A binder at this site faced two chemical demands: covering hydrophobic side chains spread over helices and strands, and satisfying the polar backbone of an exposed strand edge. The target was an SDR family NAD(P)-dependent oxidoreductase from Bacillales, possibly only part of the full protein, and the binder was an 86-residue minibinder. All structures and binding effects were computed, not measured.

Target sequence: MSLKGKRVVVLGGTSGIGIAAAKAFIDESAQVIIASRSASKLSDAKVKLGGNVEGYEIDFRSEEKVADFFKKVGKFDHLVVTAGEGAMGHFSELP

Starting binder: HRVLRVRVKNKGLEIIEDAEDVKAKVVLLELPKSMSDEDRGKEALKVLKDNIEANKDDPDVPIIVIVVVESDDDDEEYDFEFIFPN

Computed backbone of the complex, before any changes:
Amino acid sequence: MSLKGKRVVVLGGTSGIGIAAAKAFIDESAQVIIASRSASKLSDAKVKLGGNVEGYEIDFRSEEKVADFFKKVGKFDHLVVTAGEGAMGHFSELP
Amino acid sequence: HRVLRVRVKNKGLEIIEDAEDVKAKVVLLELPKSMSDEDRGKEALKVLKDNIEANKDDPDVPIIVIVVVESDDDDEEYDFEFIFPN
């Protein structure tokens, strides 16, 4: 099957793994949304991925910014989260 | 809000909080350190497509794929919180 007509959010989508996943999804006709804390990494990723990608700046450490991101994204079908160094590990740290 | 909280530890996934009406399928994809990013992307695609097909009777249920690179630290864990609107 293809992913045509599916909107897929990739959190960590400017990392090596995230870009590779996003590209594979785009090659299957998905609409891909990527997020990063870095505007420059978003710009570079959009160039690598081509035209069927949206990018939004996000700060995973801010509940307000996360809420704003999903509000901008609207309805989506699936979510892919790349856990690695950085924001995705902060939930596992003890206070 | 409705919350789904998930813990990833010891090459496993545990649901640690699940509001009764949350409709999402969470899948852990743990990938070898030696795998190239290109192959990791292909594996993420395969897992997503396989789970969409497996869940085809519930097409409005989102698939959430958590992608983790294998770690030598057995005590390393990650908690994820997914908040769903009502």
């Amino acid at each position: 099957m293809s992913l045509k007509g599916k909107r897929v959010v990739v959190l960590g989508g400017t990392s090596g793994i995230g870009i590779a996943a996003a590209k594979a999804f785009i090659d299957e006709s998905a609409q891909v949304i990527i997020a990063s804390r870095s505007a420059s990494k978003l710009s570079d990723a959009k160039v690598k991925l081509g035209g069927n990608v949206e990018g939004y700046e996000i700060d995973f450490r801010s509940e307000e910014k996360v809420a704003d991101f999903f509000k901008k994204v609207g309805k989506f079908d699936h979510l892919v989260v790349t856990a690695g160094e950085g924001a995705m590990g902060h939930f596992s740290e003890l206070p | 809000h409705r919350v789904l909280r998930v813990r990833v530890k010891n090459k496993g996934l545990e649901i640690i909080e699940d509001a009764e009406d949350v409709k999402a399928k969470v899948v852990l994809l743990e990938l070898p350190k030696s795998m190239s990013d290109e192959d990791r992307g292909k594996e993420a695609l395969k897992v997503l497509k396989d789970n969409i097909e497996a869940n085809k009777d519930d097409p409005d249920v989102p698939i959430i794929v958590i992608v983790v690179v294998e770690s030598d630290d057995d005590d390393e864990e990650y908690d994820f919180e997914f908040i769903f609107p009502n």

Initially, binder strand 4 paired with the target backbone at L79, V81 and A83, helix 1 lay against target I17, F25 and H78, and strand 5 contributed F80 and F82. Each design was compared with the parent sequence, meaning the best one up to that point.

## Design 1: I63A

For I63A, the predicted outcome was a loss of affinity. In strand 4, I63 had packed against target H78 and made backbone hydrogen bonds to H78 and L79. Alanine only grazed target D77 and H78, and the binder shifted, suggesting that the larger side chain helped seat the strand. I63 stayed.

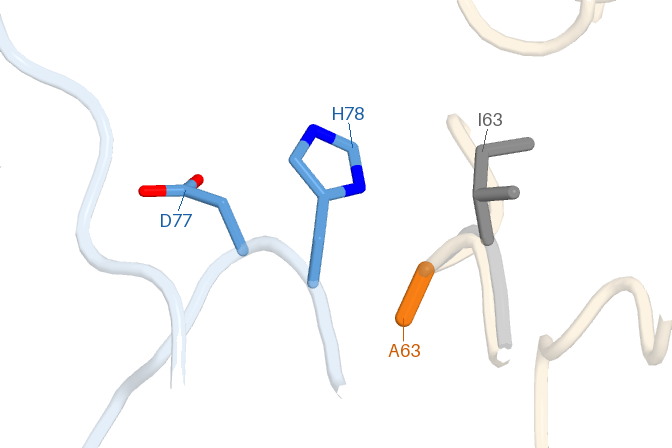
I63A beside target D77 and H78, with the old side chain gray, the new one orange and target residues blue. In every panel, a dashed line is a polar contact in that particular model; some don't hold up in repeat predictions, and the text doesn't count them.

## Design 2: E81M

E81M, compared with the parent sequence, was predicted to enhance affinity. The strand 5 glutamate had no stable target contact, whereas methionine reached target E63, V66 and M88. Binder R5 also gained a salt bridge to E63. A flexible, nonpolar side chain probably suited this patch by burying surface and removing a negative charge near E63. E81M was carried forward.

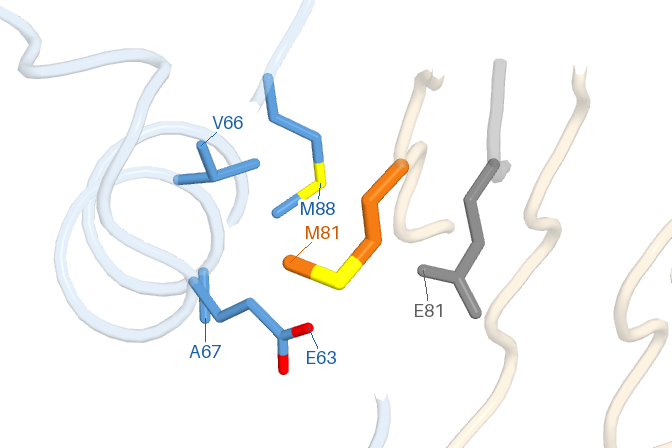
E81M with target E63, V66, A67 and M88.

## Design 3: E76L

Against the parent sequence, E76L came out equivalent in predicted binding. This loop glutamate had no lasting contact, and leucine merely brushed target F91 and S92, probably burying too little to matter. Binder V67 lost contact with target I17. E76 was retained.

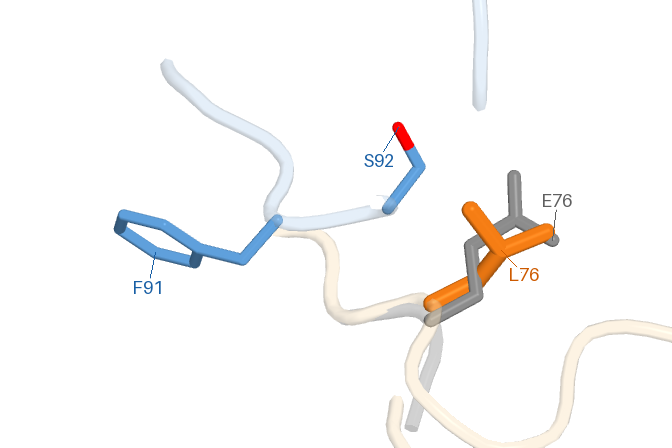
E76L with target F91 and S92.

## Design 4: L48F

The binder was altered by L48F, and its predicted grip loosened. In helix 1, L48 had rested against target F25 and H78. Phenylalanine kept these and added target L79 and V80, so the contacts alone did not explain the loss. The rigid ring may have crowded the space beside the paired strands. L48 stayed.

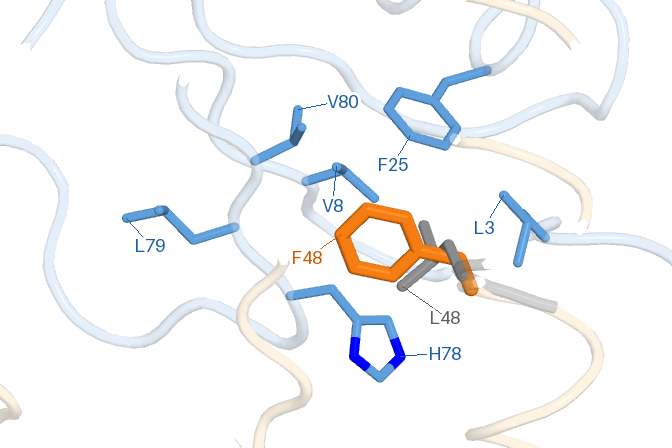
L48F among target F25, H78, L79 and V80.

## Design 5: H1S, P62I and I83V

Together, H1S, P62I and I83V were flagged by the prediction as probably tighter than the parent sequence. Neither residue at binder loop position 1 engaged the target steadily. In strand 4, P62 had skimmed target D77 and H78, while isoleucine packed against F76 and D77. In strand 5, V83 kept the contacts of I83 with target A67 and F70, and nearby P85 lost target K75. Isoleucine generally suits strands better than proline, but no substitution was tested alone. All three were carried forward.

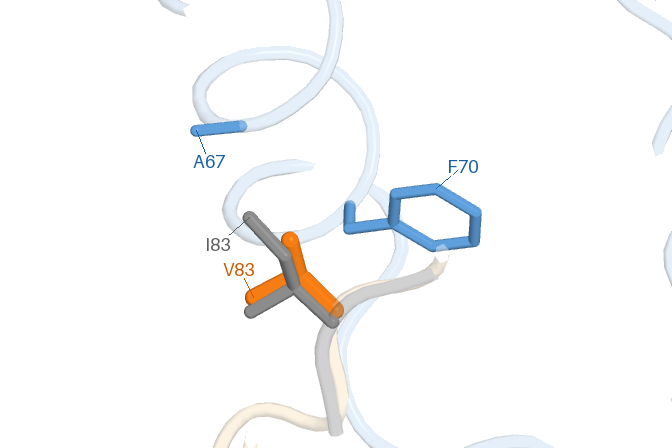
I83V with target A67 and F70.

## Design 6: I66V

For I66V, the prediction was no change in affinity. Both residues at this strand 4 position touched target V81, so the extra methyl group of isoleucine appeared dispensable. The parent sequence kept I66.

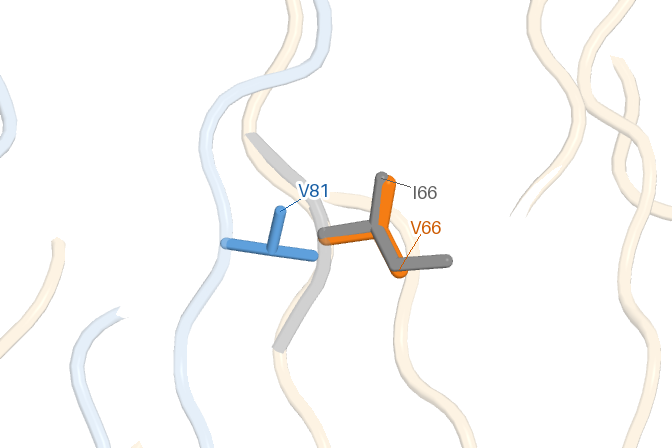
I66V beside target V81.

## Design 7: I52L

I52L was predicted to preserve the affinity of the parent sequence. In helix 1, I52 had contacted target M1 and H78, and leucine kept only H78. Binder I62 also lost target D77, but new packing of binder L48 against target L3 and binder Y78 against target G84 may have compensated. I52L was not adopted.

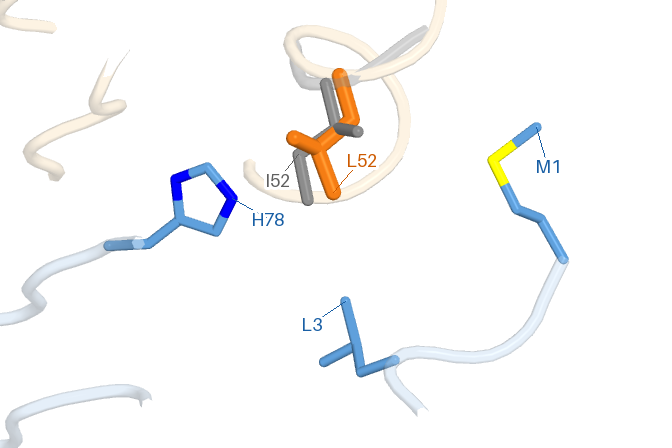
I52L with target M1, L3 and H78.

## Design 8: I52M

Set against the parent sequence, I52M was equivalent in computed binding. Methionine kept target M1 and H78 and extended to L3 and K6. The cost of ordering a flexible side chain may have offset its wider reach. I52 stayed.

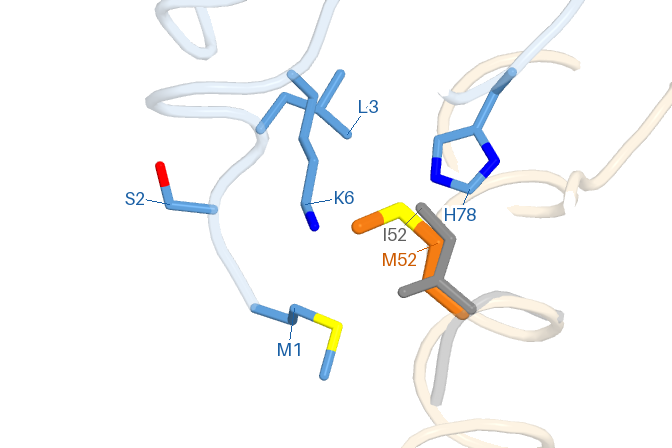
I52M with target M1, L3, K6 and H78.

## Design 9: D37Q

Altering the binder by D37Q left its modelled grip as it was. Both helix 1 residues lay against target G16 and I17, suggesting that this contact did not need a negative charge. A new hydrogen bond from binder Y78 to target H90 brought no evident benefit. D37 was retained.

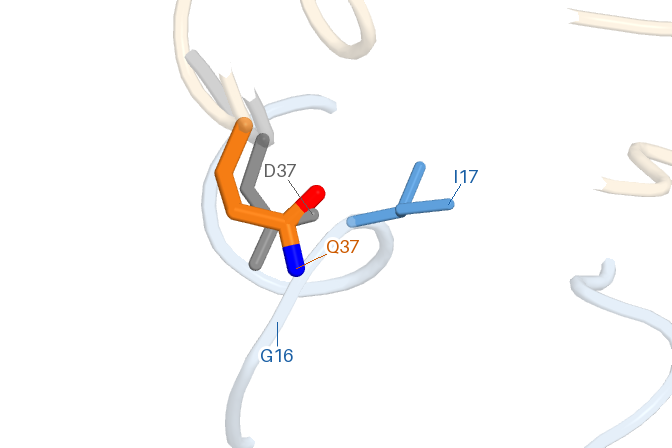
D37Q beside target G16 and I17.

## Design 10: I66F

The prediction flagged I66F as probably looser than the parent sequence. Phenylalanine still touched target V81, but binder V65 lost target V80 and binder Y78 lost target A87. Since valine had been tolerated here, the bulky ring plausibly disturbed neighbouring packing. I66F was dropped.

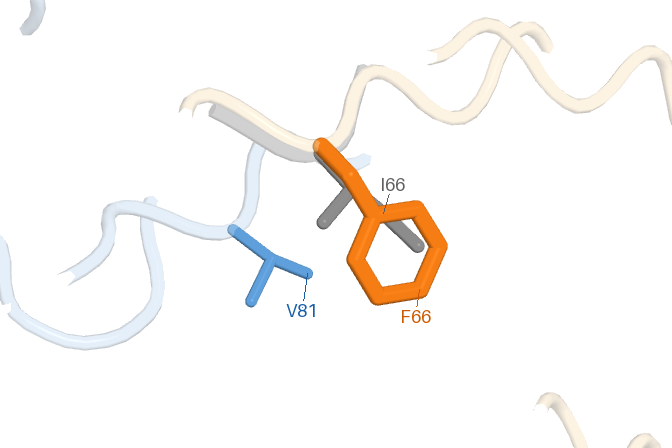
I66F beside target V81.

## Design 11: D79I

For D79I, the predicted outcome was a large loss of affinity. In strand 5, D79 had packed against target G89 and formed backbone hydrogen bonds with M88 and G89. Isoleucine gave these up and met target I17 and T82 instead. Because the lost bonds belonged to the main chain, aspartate probably acted indirectly, favoring a local shape that paired with this target loop. D79 stayed.

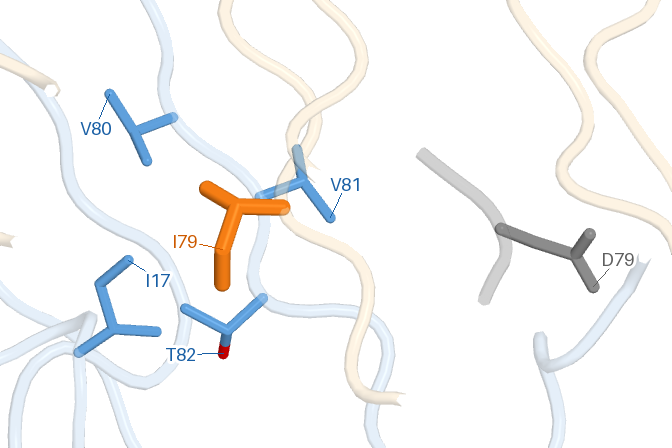
D79I with target I17, V80, V81 and T82, the old binder overlaid on the new pose.

## Design 12: K49R

K49R was predicted to preserve affinity relative to the parent sequence. In helix 1, arginine reproduced the packing of lysine against target M1 and its hydrogen bond to the M1 backbone. The salt bridge to target E28 disappeared, apparently at little cost. The parent sequence kept K49.

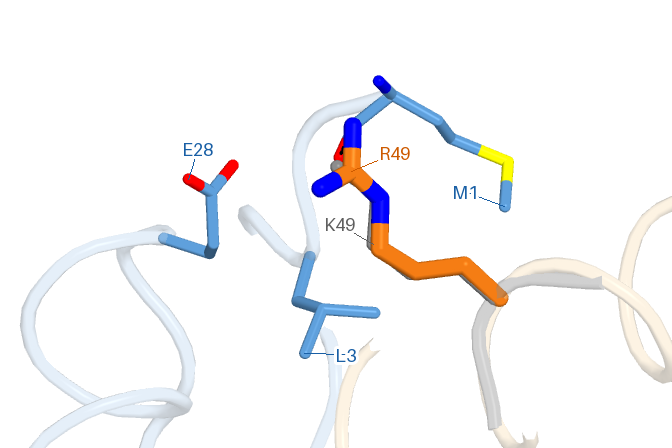
K49R with target M1, L3 and E28.

## Design 13: P85K

P85K came out level with the parent sequence in predicted binding. The loop proline had touched target F70 and G74, and lysine kept only G74. Binder D79 also lost its backbone hydrogen bond to target G89, suggesting that this bond alone was not essential. P85K was not adopted.

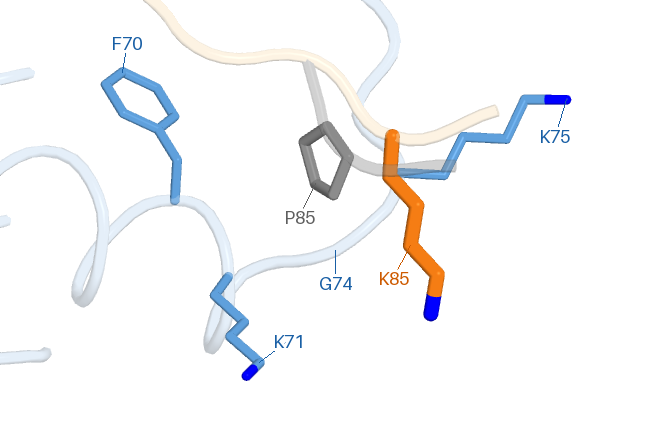
P85K with target F70, K71, G74 and K75.

## Design 14: A44G

The binder was altered by A44G, and its expected grip was unchanged. In helix 1, alanine had made only glancing contact with target A21 and F25, and glycine still grazed F25. The methyl group seemed to contribute little. A44 was retained.

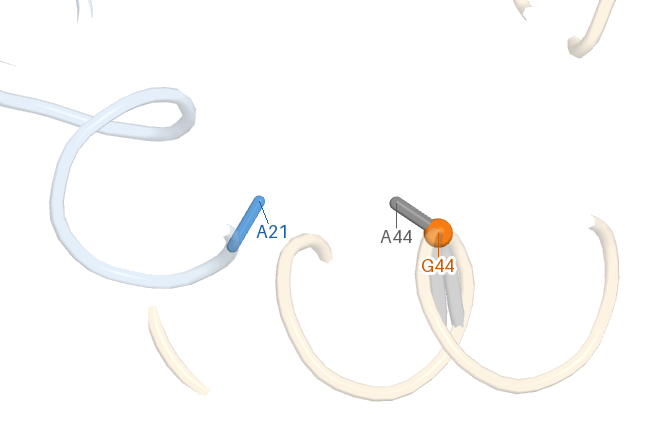
A44G near target A21.

## Design 15: D79Q, F80Y and F82R

The combination of D79Q, F80Y and F82R was flagged as far looser than the parent sequence in the prediction. In strand 5, Q79 touched target M88 and G89 without the former backbone bonds. Y80 exchanged target V81, A83, G86 and A87 for L94. F82 had nestled among target L11, F70, L79 and V81, whereas arginine formed a salt bridge with E63, and the binder shifted. A charge probably suited that hydrophobic pocket poorly, although the effects could not be separated. None was kept.

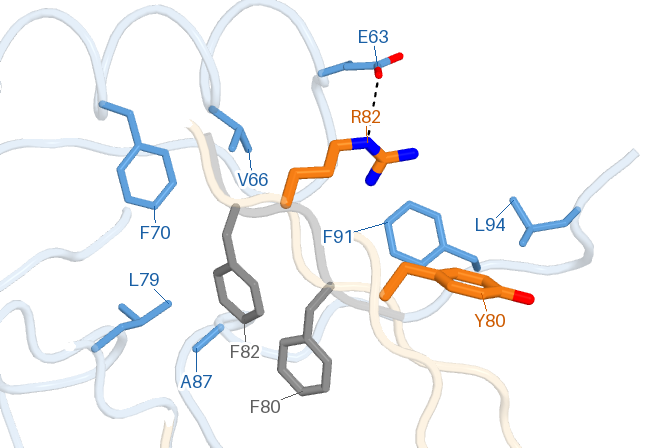
F80Y and F82R with target E63, F70, L79, A87 and L94.

## Design 16: R7I, R40V and K49M

For R7I, R40V and K49M together, the predicted outcome was a loss of affinity. Position 7 in strand 1 had no stable contact before or after. In helix 1, V40 kept target I17, while M49 touched target M1, S2 and E28 without the hydrogen bond or salt bridge of lysine. Binder V67 lost target I17, as had been tolerated with E76L. Since K49R had shed the salt bridge harmlessly, the hydrogen bond to M1 was a plausible factor, but no substitution was isolated. All three were dropped.

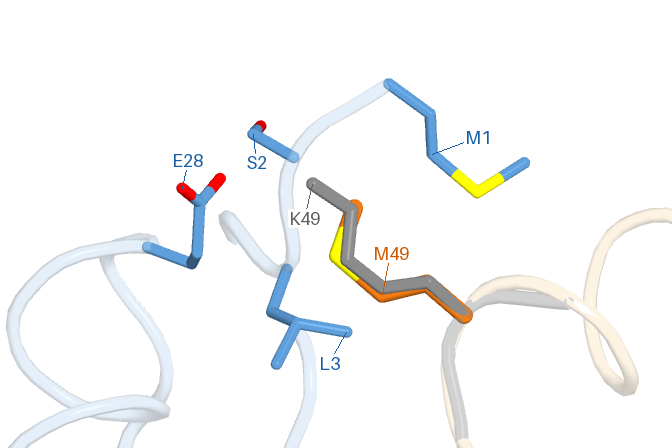
K49M with target M1, S2, L3 and E28.

## Final design

Design 5 was the best overall, carrying H1S, P62I, E81M and I83V. It was predicted to bind better than the starting binder, with a confidently modelled interface.

Final binder: SRVLRVRVKNKGLEIIEDAEDVKAKVVLLELPKSMSDEDRGKEALKVLKDNIEANKDDPDVIIIVIVVVESDDDDEEYDFMFVFPN

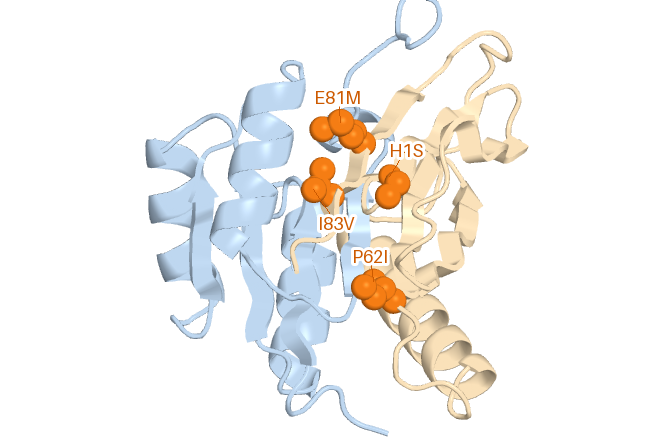
The final complex, with the target pale blue, the binder pale orange and side chains that differ from the start as orange spheres.

## What the target wanted from a binder

The predictions favored backbone pairing flanked by well-fitted hydrophobic side chains. Binder I63, V65 and V67 paired with target L79, V81 and A83, while binder D79 held the target loop at M88 and G89. Alongside these, F80 and F82 supplied aromatic packing, methionine was preferred to glutamate at 81, and I62 and V83 belonged to a favored combination. On helix 1, the predictions favored leucine at 48 and accepted lysine or arginine at 49, each donating a hydrogen bond to target M1.

They disfavored alanine at binder position 63, phenylalanine at 48 or 66, isoleucine at 79, and the combined substitutions at 79, 80 and 82 or at 7, 40 and 49. Positions 37, 44, 52, 76 and 85 tolerated the substitutions tried. Added contacts alone did not ensure better predicted binding, and the largest losses came when pairing with the target loop was broken.